# Substitutions in a nanobody against a NUDIX domain-containing protein

The target is a NUDIX domain-containing protein from Actinomycetes, possibly one domain of a longer chain.

Target sequence: MATPEYVLRLREKIGHDLLLLPGVCAVIVRENAGEREVLLVRRADNGQWTPVTGIADPGEDADTAAVRETLEETGVRIEVDRVTWIETLEPQTYANGDRCQFFDTCLLAHPVGGEARVGDEESTEVRWFPVSALPPMKARFERKVAHALSGDPRVLIGADGR

Starting binder, a 120-residue nanobody (VHH): EVQLVESGGGLVKPGGSLRLSCAASGFSIDNYILAWFRQAPGKEREFVSAIGFVGFPEYADSVKGRFTISRDNAKNSLYLQMNSLRAEDTAVYYCAARDADDDSLEYEYWGQGTLVTVSS

This is the structural model for those sequences.
Amino acid sequence: MATPEYVLRLREKIGHDLLLLPGVCAVIVRENAGEREVLLVRRADNGQWTPVTGIADPGEDADTAAVRETLEETGVRIEVDRVTWIETLEPQTYANGDRCQFFDTCLLAHPVGGEARVGDEESTEVRWFPVSALPPMKARFERKVAHALSGDPRVLIGADGR
Amino acid sequence: EVQLVESGGGLVKPGGSLRLSCAASGFSIDNYILAWFRQAPGKEREFVSAIGFVGFPEYADSVKGRFTISRDNAKNSLYLQMNSLRAEDTAVYYCAARDADDDSLEYEYWGQGTLVTVSS
């Protein structure tokens, strides 16, 4: 995930201090041959599958950020259907010492164009997975994907999904 | 003390079935991704199957359609149903666990293994 320019500028002033940043997570669902599929990306840094994630830029609402991040990372154009889950994630300390914590908005979306591309083969894999064969993911992503697929109209809050 | 203990291995004829179990103690499997690996004599340990926090499964190509992984968090246990067994499935089967929130794909807890022999 590329660091936004405004975050780099903040780091010049605050060093490694904790930043609370606006994160987004897009669970993108399509119908294909009578089965639902979810668009996932494989992280180059740890090899794990995730939904599309990103950081909102200044002035962006969560849905705008999700559309932009999805297009940038996958080539897929999406329309956002709704917010599904809001959670402040646990703080992270990166290898360079930077500390971040994300106020994360998870959204359900569907594709409206573009082709999912296997991007740069050395860094990122992009693939549609049938819901019957989704790969294991971090617990927070599995919860968000499962909730988005469930048809439950509630917007959940926090790690425990209240 | 953290332990993973496999059971259910044994001798079975080709085409037969076995169900492996893995009982965890000293920790809760709730926030763990769980997996089965196997190692045949003289071979490298190889991935068989994994199951995520909410039950999303992954399978090696060699076992798809024949093996089914499952978990029961209330019993703190992992299972592998093995059907249509073949001679090449003969191996020591290990269960393993890794933190579902860890950035690493490396498994931190391993069992001691249970032998499965598929032979006429």

The modelled site on the target comprises a loop (Leu134 to Lys138), the helix that follows (Ala139 to Leu149), and Asn46 to Gln48, where another loop enters a strand. Numbering is sequential along each chain and follows no antibody scheme.

All structures and outcomes come from computational prediction and interface scoring, and none is confirmed by experiment. Each design is built on and compared with the template, the best design so far. The first template is the starting binder, for which no reliable complex is predicted.

## 1. Phe53→Val

With Phe53→Val in CDR2, the design is predicted to bind far better and becomes the template. The binder now takes a defined position, with Val53 lying against target Ala139 and Glu142 and its backbone hydrogen-bonded to that glutamate. The phenyl ring is probably too bulky to sit this close to the helix.

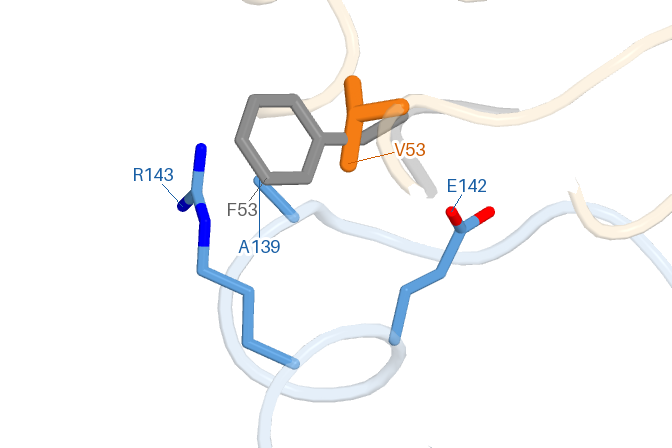
Phe53→Val, with the old side chain in gray, the new one in orange, and target Ala139, Glu142 and Arg143 in blue. These views use one predicted model apiece and draw its polar contacts as dashes; the text counts only contacts that most of the models share.

## 2. Val54→Tyr and Ala100→Tyr

Combining Val54→Tyr (CDR2) with Ala100→Tyr (CDR3) scores far below the template. Val54 normally rests against target Glu142 and Arg143, while Ala100 grazes target Met137 to Ala139. With both tyrosines the binder cannot be placed reliably, suggesting crowding at one or both positions.

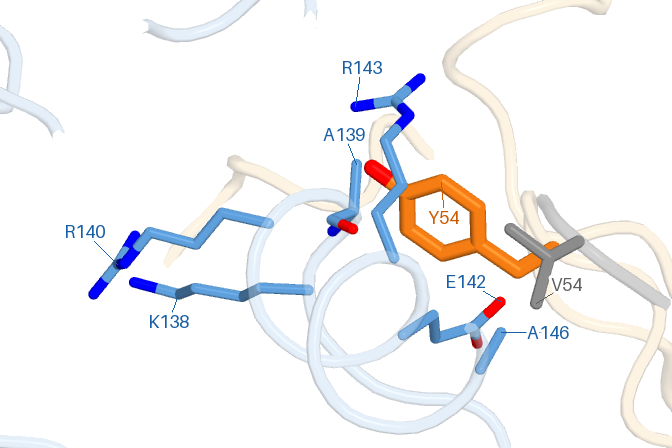
Val54→Tyr overlaid on the template pose, near target Ala139, Glu142 and Arg143.

## 3. Leu105→Pro

Leu105→Pro in CDR3 underperforms in silico. Leucine leans against target Gln48, whereas proline makes no consistent contact. Its ring probably lacks the reach and may also constrain the loop.

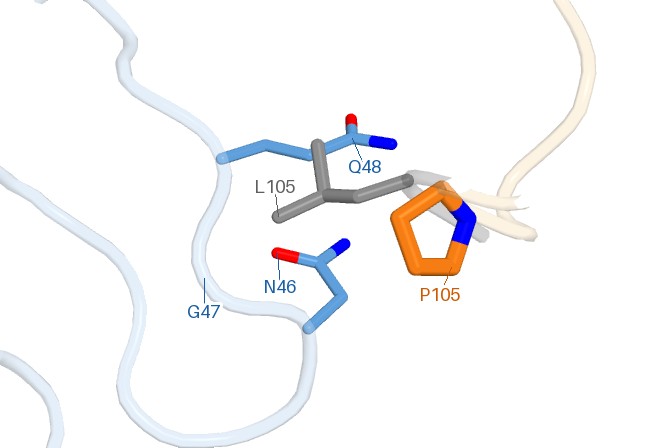
Leu105→Pro beside target Asn46, Gly47 and Gln48.

## 4. Ile33→Val and Leu105→Ile

The design carrying Ile33→Val (CDR1) and Leu105→Ile is inferior by the score. These positions still meet target Pro136 and Gln48, respectively. Elsewhere, binder Phe56 loses target Met137, while binder Pro57 and Asp101 gain hydrogen bonds to the target backbone. Even conservative substitutions can apparently shift the interface, though neither is isolated here.

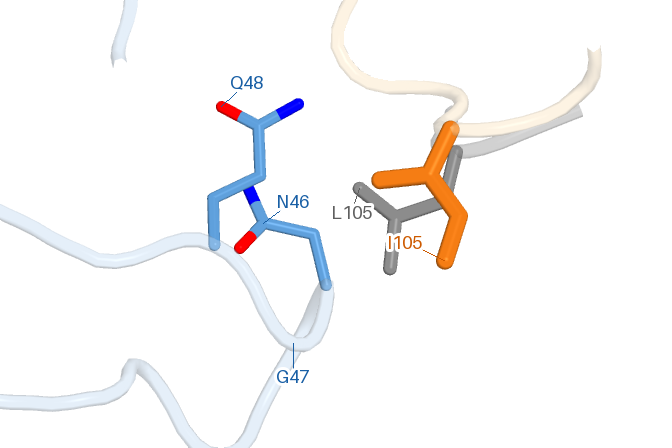
Leu105→Ile beside target Asn46, Gly47 and Gln48.

## 5. Ala50→Ser and Gly52→Ser

With Ala50→Ser and Gly52→Ser in CDR2, predicted binding is far worse. Both original residues lightly touch target Pro136, and Gly52 also brushes target Glu142. The serine pair yields no dependable complex, perhaps because hydroxyl groups are hard to accommodate beside the nonpolar proline ring.

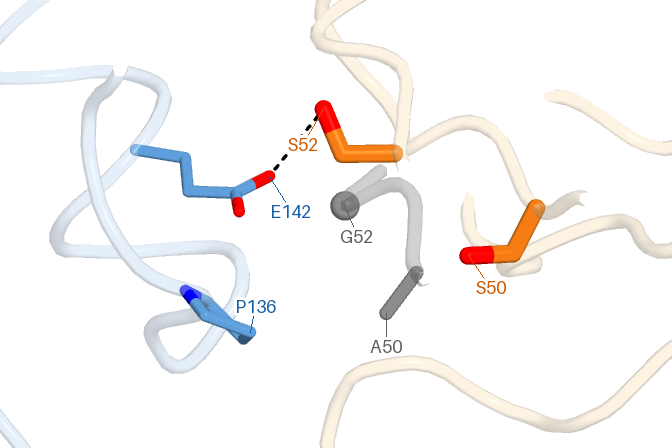
Gly52→Ser and Ala50→Ser with target Pro136 and Glu142.

## 6. Val54→His

Val54→His scores far below the template. Histidine keeps valine's packing against target Glu142 and Arg143 and its backbone hydrogen bond, and binder Ala100 gains a backbone bond to target Ala139. The contacts do not explain the drop.

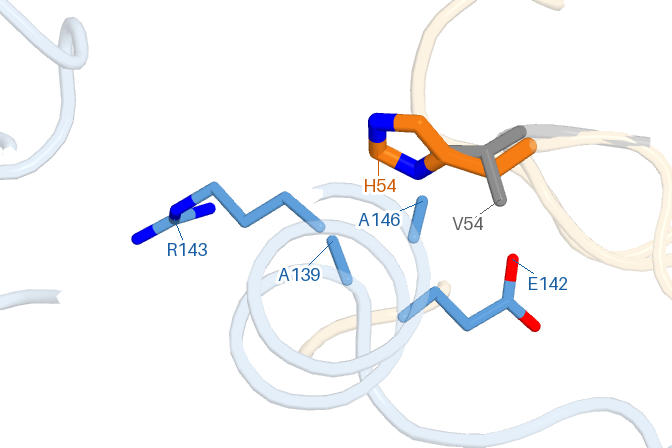
Val54→His with target Glu142, Arg143 and Ala146.

## 7. Val53→Leu and Ser104→Gln

Together, Val53→Leu and Ser104→Gln (CDR3) underperform by a wide margin in silico. Leu53 keeps the backbone bond to target Glu142 but no longer packs against it, and binder Val54 loses target Arg143. Position 104 only skims target Gln48 in either form, so displacement of CDR2 by the longer leucine is a plausible but unproven cause.

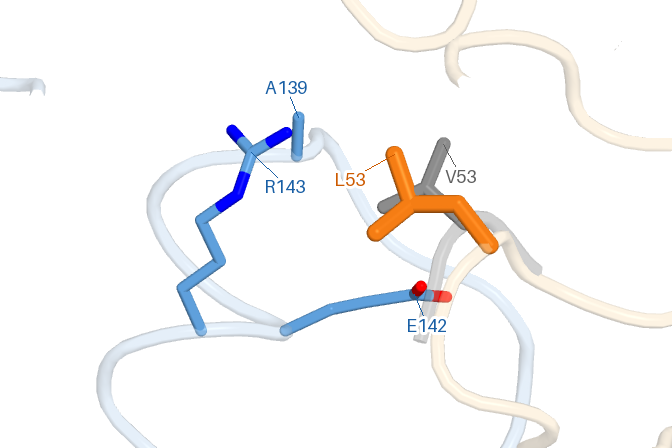
Val53→Leu with target Ala139, Glu142 and Arg143.

## 8. Phe56→Tyr and Pro57→Met

The CDR2 pair Phe56→Tyr and Pro57→Met is superior by the score, and both substitutions enter the template. The ring at 56 stays among target Leu134, Met137, Glu142 and Val145, and exchanges packing against target Ala146 for a hydrogen bond to its backbone.

Pro57 only grazes target Leu134, whereas Met57 bonds to it backbone to backbone, possibly through the amide hydrogen that proline lacks. Binder Ala100 also gains a backbone bond to target Ala139.

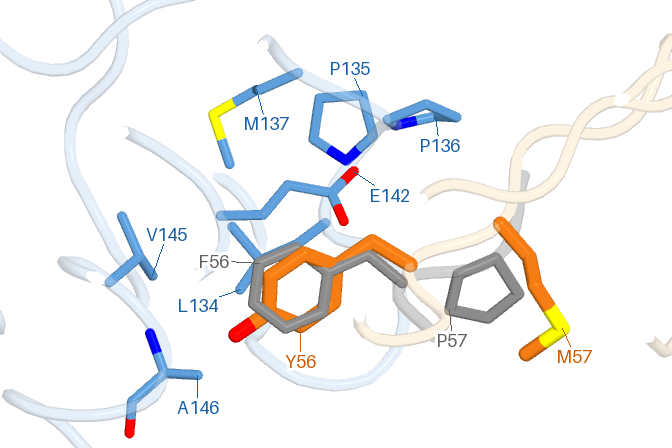
Phe56→Tyr and Pro57→Met with target Leu134, Met137, Val145 and Ala146.

## 9. Tyr56→Phe

The reversion Tyr56→Phe scores about level with the template, which retains tyrosine. Phenylalanine covers the same surface without the hydrogen bond to target Ala146. The hydroxyl thus seems dispensable, pointing to position 57 as the source of the gain in design 8.

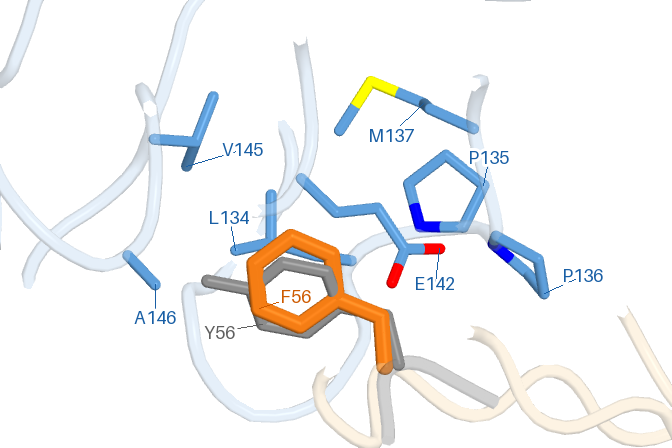
Tyr56→Phe with target Leu134, Met137, Val145 and Ala146.

## 10. Tyr56→Ser

The Tyr56→Ser design is predicted to bind far worse. Serine still touches target Leu134 and hydrogen-bonds to target Glu142, but gives up the ring's packing against target Met137, Glu142 and Val145. A small polar group appears unable to fill this largely hydrophobic patch.

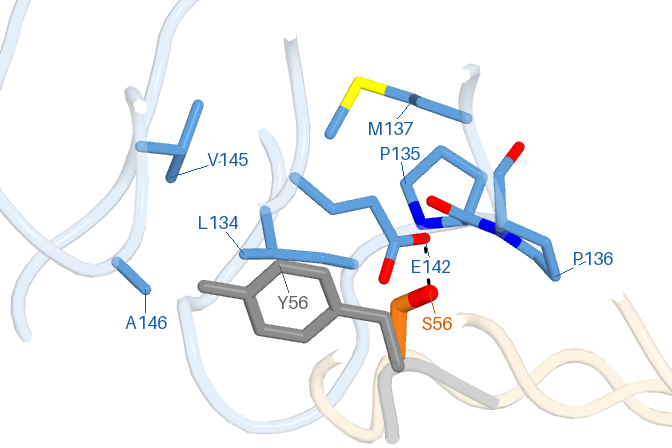
Tyr56→Ser with target Leu134, Met137, Glu142 and Val145.

## 11. Gly52→Asp

Gly52→Asp is far inferior by the score. Glycine's light contact with target Pro136 and Glu142 gives way to an uncertain placement of the whole binder. Added bulk is a likely reason, perhaps compounded by repulsion from the glutamate.

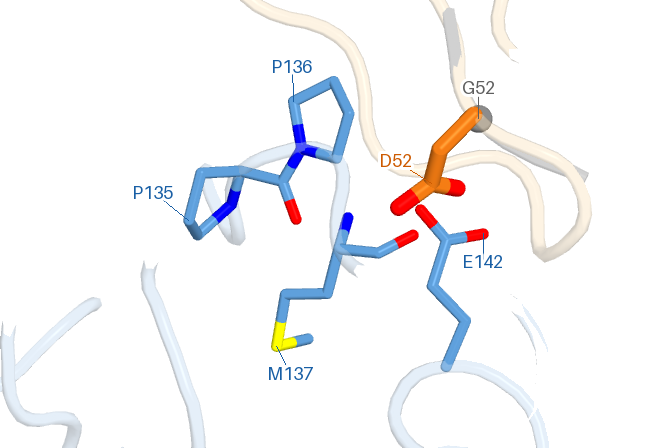
Gly52→Asp overlaid on the template pose, near target Pro136, Met137 and Glu142.

## 12. Ile51→Leu and Ser104→Met

Pairing Ile51→Leu (CDR2) with Ser104→Met scores below the template. Before and after, these positions make only marginal contact with target Pro136 and Gln48, respectively, which leaves the decline unexplained.

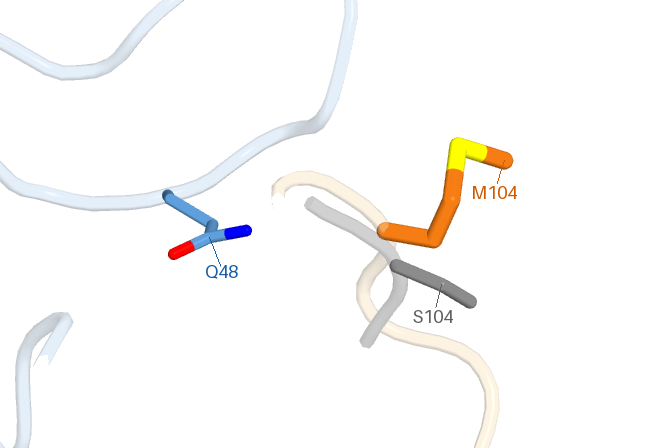
Ser104→Met beside target Gln48.

## 13. Gly52→Tyr

Gly52→Tyr greatly underperforms in silico. With a ring replacing glycine beside target Pro136 and Glu142, no reliable complex emerges. Because neutral tyrosine and charged aspartate fare alike, lack of room is the simplest inference, although the loop may also need glycine's backbone freedom.

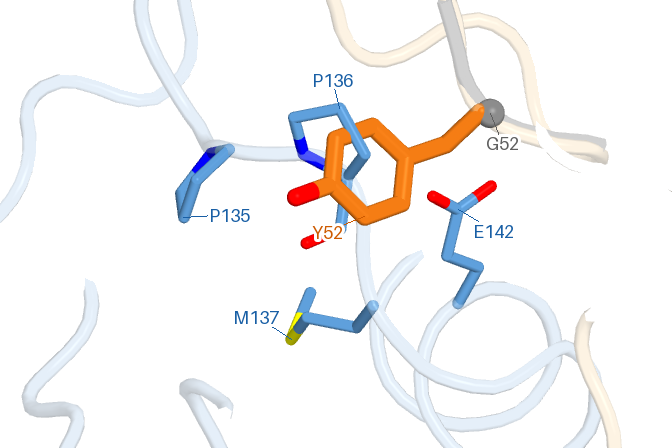
Gly52→Tyr overlaid on the template pose, near target Pro136, Met137 and Glu142.

## 14. Tyr56→Asp and Asp103→Glu

With Tyr56→Asp and Asp103→Glu (CDR3), the design scores far below the template and has no well-defined position on the target. Asp103 ordinarily forms a salt bridge with target Lys138, and glutamate preserves the charge. The more drastic change, and the likelier cause given design 10, replaces the ring at 56 with an acid beside target Met137 and Glu142.

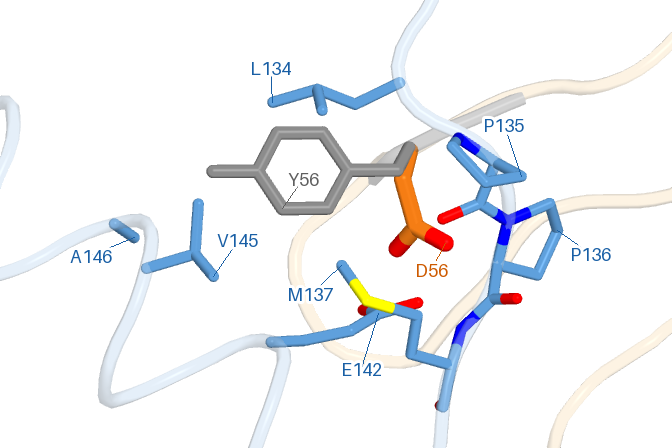
Tyr56→Asp overlaid on the template pose, near target Leu134, Met137 and Glu142.

## 15. Met57→Ser and Asp102→Ser

Met57→Ser with Asp102→Ser (CDR3) outperforms the template in silico, and both are carried forward. The backbone hydrogen bonds persist, from position 57 to target Leu134 and from 102 to target Gln48. Small side chains appear sufficient where the main chain makes the contact, but the unchanged bonds neither explain the gain nor assign it to either serine.

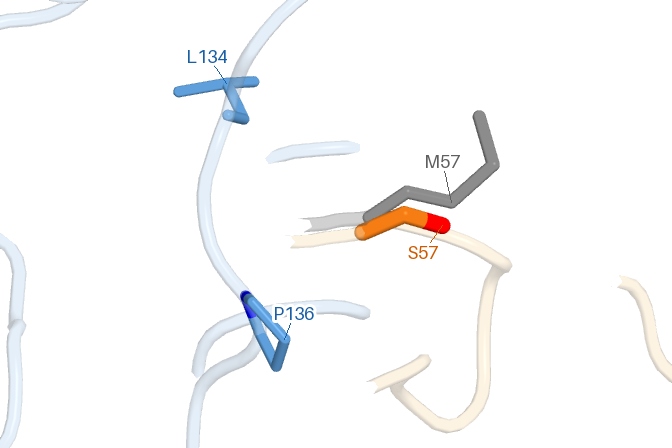
Met57→Ser with target Leu134 and Pro136.

## 16. Val53→Lys and Ser57→Gly

After Val53→Lys and Ser57→Gly, predicted binding is far worse. Both positions keep their backbone bonds, but Lys53 lacks valine's packing against target Ala139 and Glu142, and binder Asn31 loses its hydrogen bond to target Arg143. A positive charge near the glutamate seems a poor exchange for a close fit, though glycine may also loosen the loop.

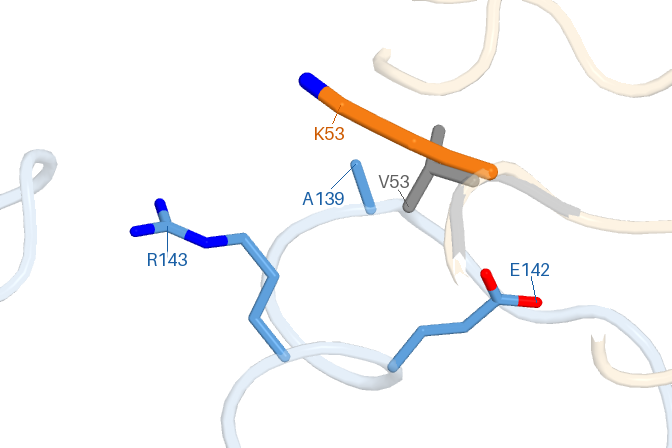
Val53→Lys with target Ala139, Glu142 and Arg143.

## 17. Val54→Tyr and Asp103→His

The combination of Val54→Tyr and Asp103→His is far inferior by the score. Tyr54 retains valine's contacts, but binder Val53 stops packing against target Glu142 and binder Asn31 loses its bond to target Arg143. His103 replaces the salt bridge to target Lys138 with packing and a hydrogen bond, and also bonds to target Gln92. Either the lost charge pair or the disturbance along the helix could be responsible.

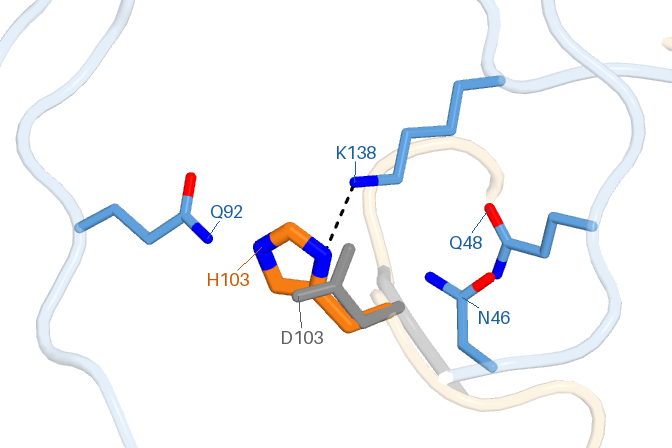
Asp103→His with target Gln48, Gln92 and Lys138.

## The best design and the target's preferences

Design 15 ranks highest in the series and is predicted to bind far better than the start. It carries Phe53→Val, Phe56→Tyr, Pro57→Ser and Asp102→Ser, and its interface is modelled with confidence.

Final sequence: EVQLVESGGGLVKPGGSLRLSCAASGFSIDNYILAWFRQAPGKEREFVSAIGVVGYSEYADSVKGRFTISRDNAKNSLYLQMNSLRAEDTAVYYCAARDADSDSLEYEYWGQGTLVTVSS

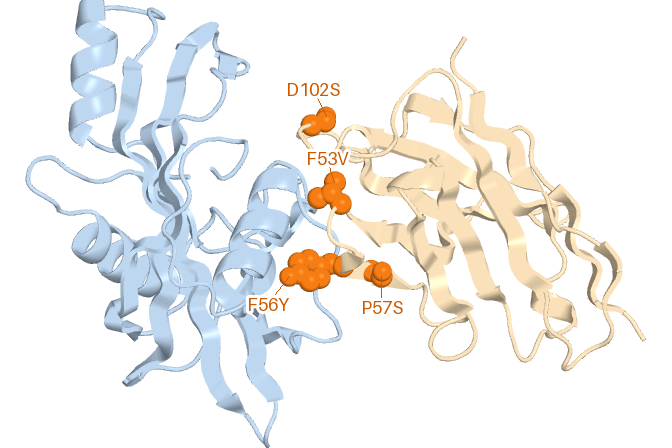
The final complex, with the target in pale blue, the binder in pale orange, and side chains that differ from the start as orange spheres.

The predictions favor a CDR2 that fits closely against the target helix and the loop before it. This means glycine at 52, compact valines at 53 and 54 with their backbones bonded to target Glu142, and tyrosine or phenylalanine at 56 to cover target Leu134, Met137 and Val145. Position 57 appears to need a backbone that can bond to target Leu134, as serine and methionine allow.

Around this core, binder Ile33 and Glu58 rest against target Pro136, and binder Asn31 bonds to target Arg143. In CDR3, the favored design pairs an acidic Asp103 with target Lys138 and lays Leu105 against target Gly47 and Gln48. Backbone bonds link Ala100 to target Ala139, and Ser102 and Asp103 to target Gln48.

The predictions disfavor a side chain at 52, residues larger than valine at 53 or 54, a small polar residue at 56, and proline at 57 or 105. Extra hydrogen bonds alone are a poor guide, since several designs gain them and still score below their template.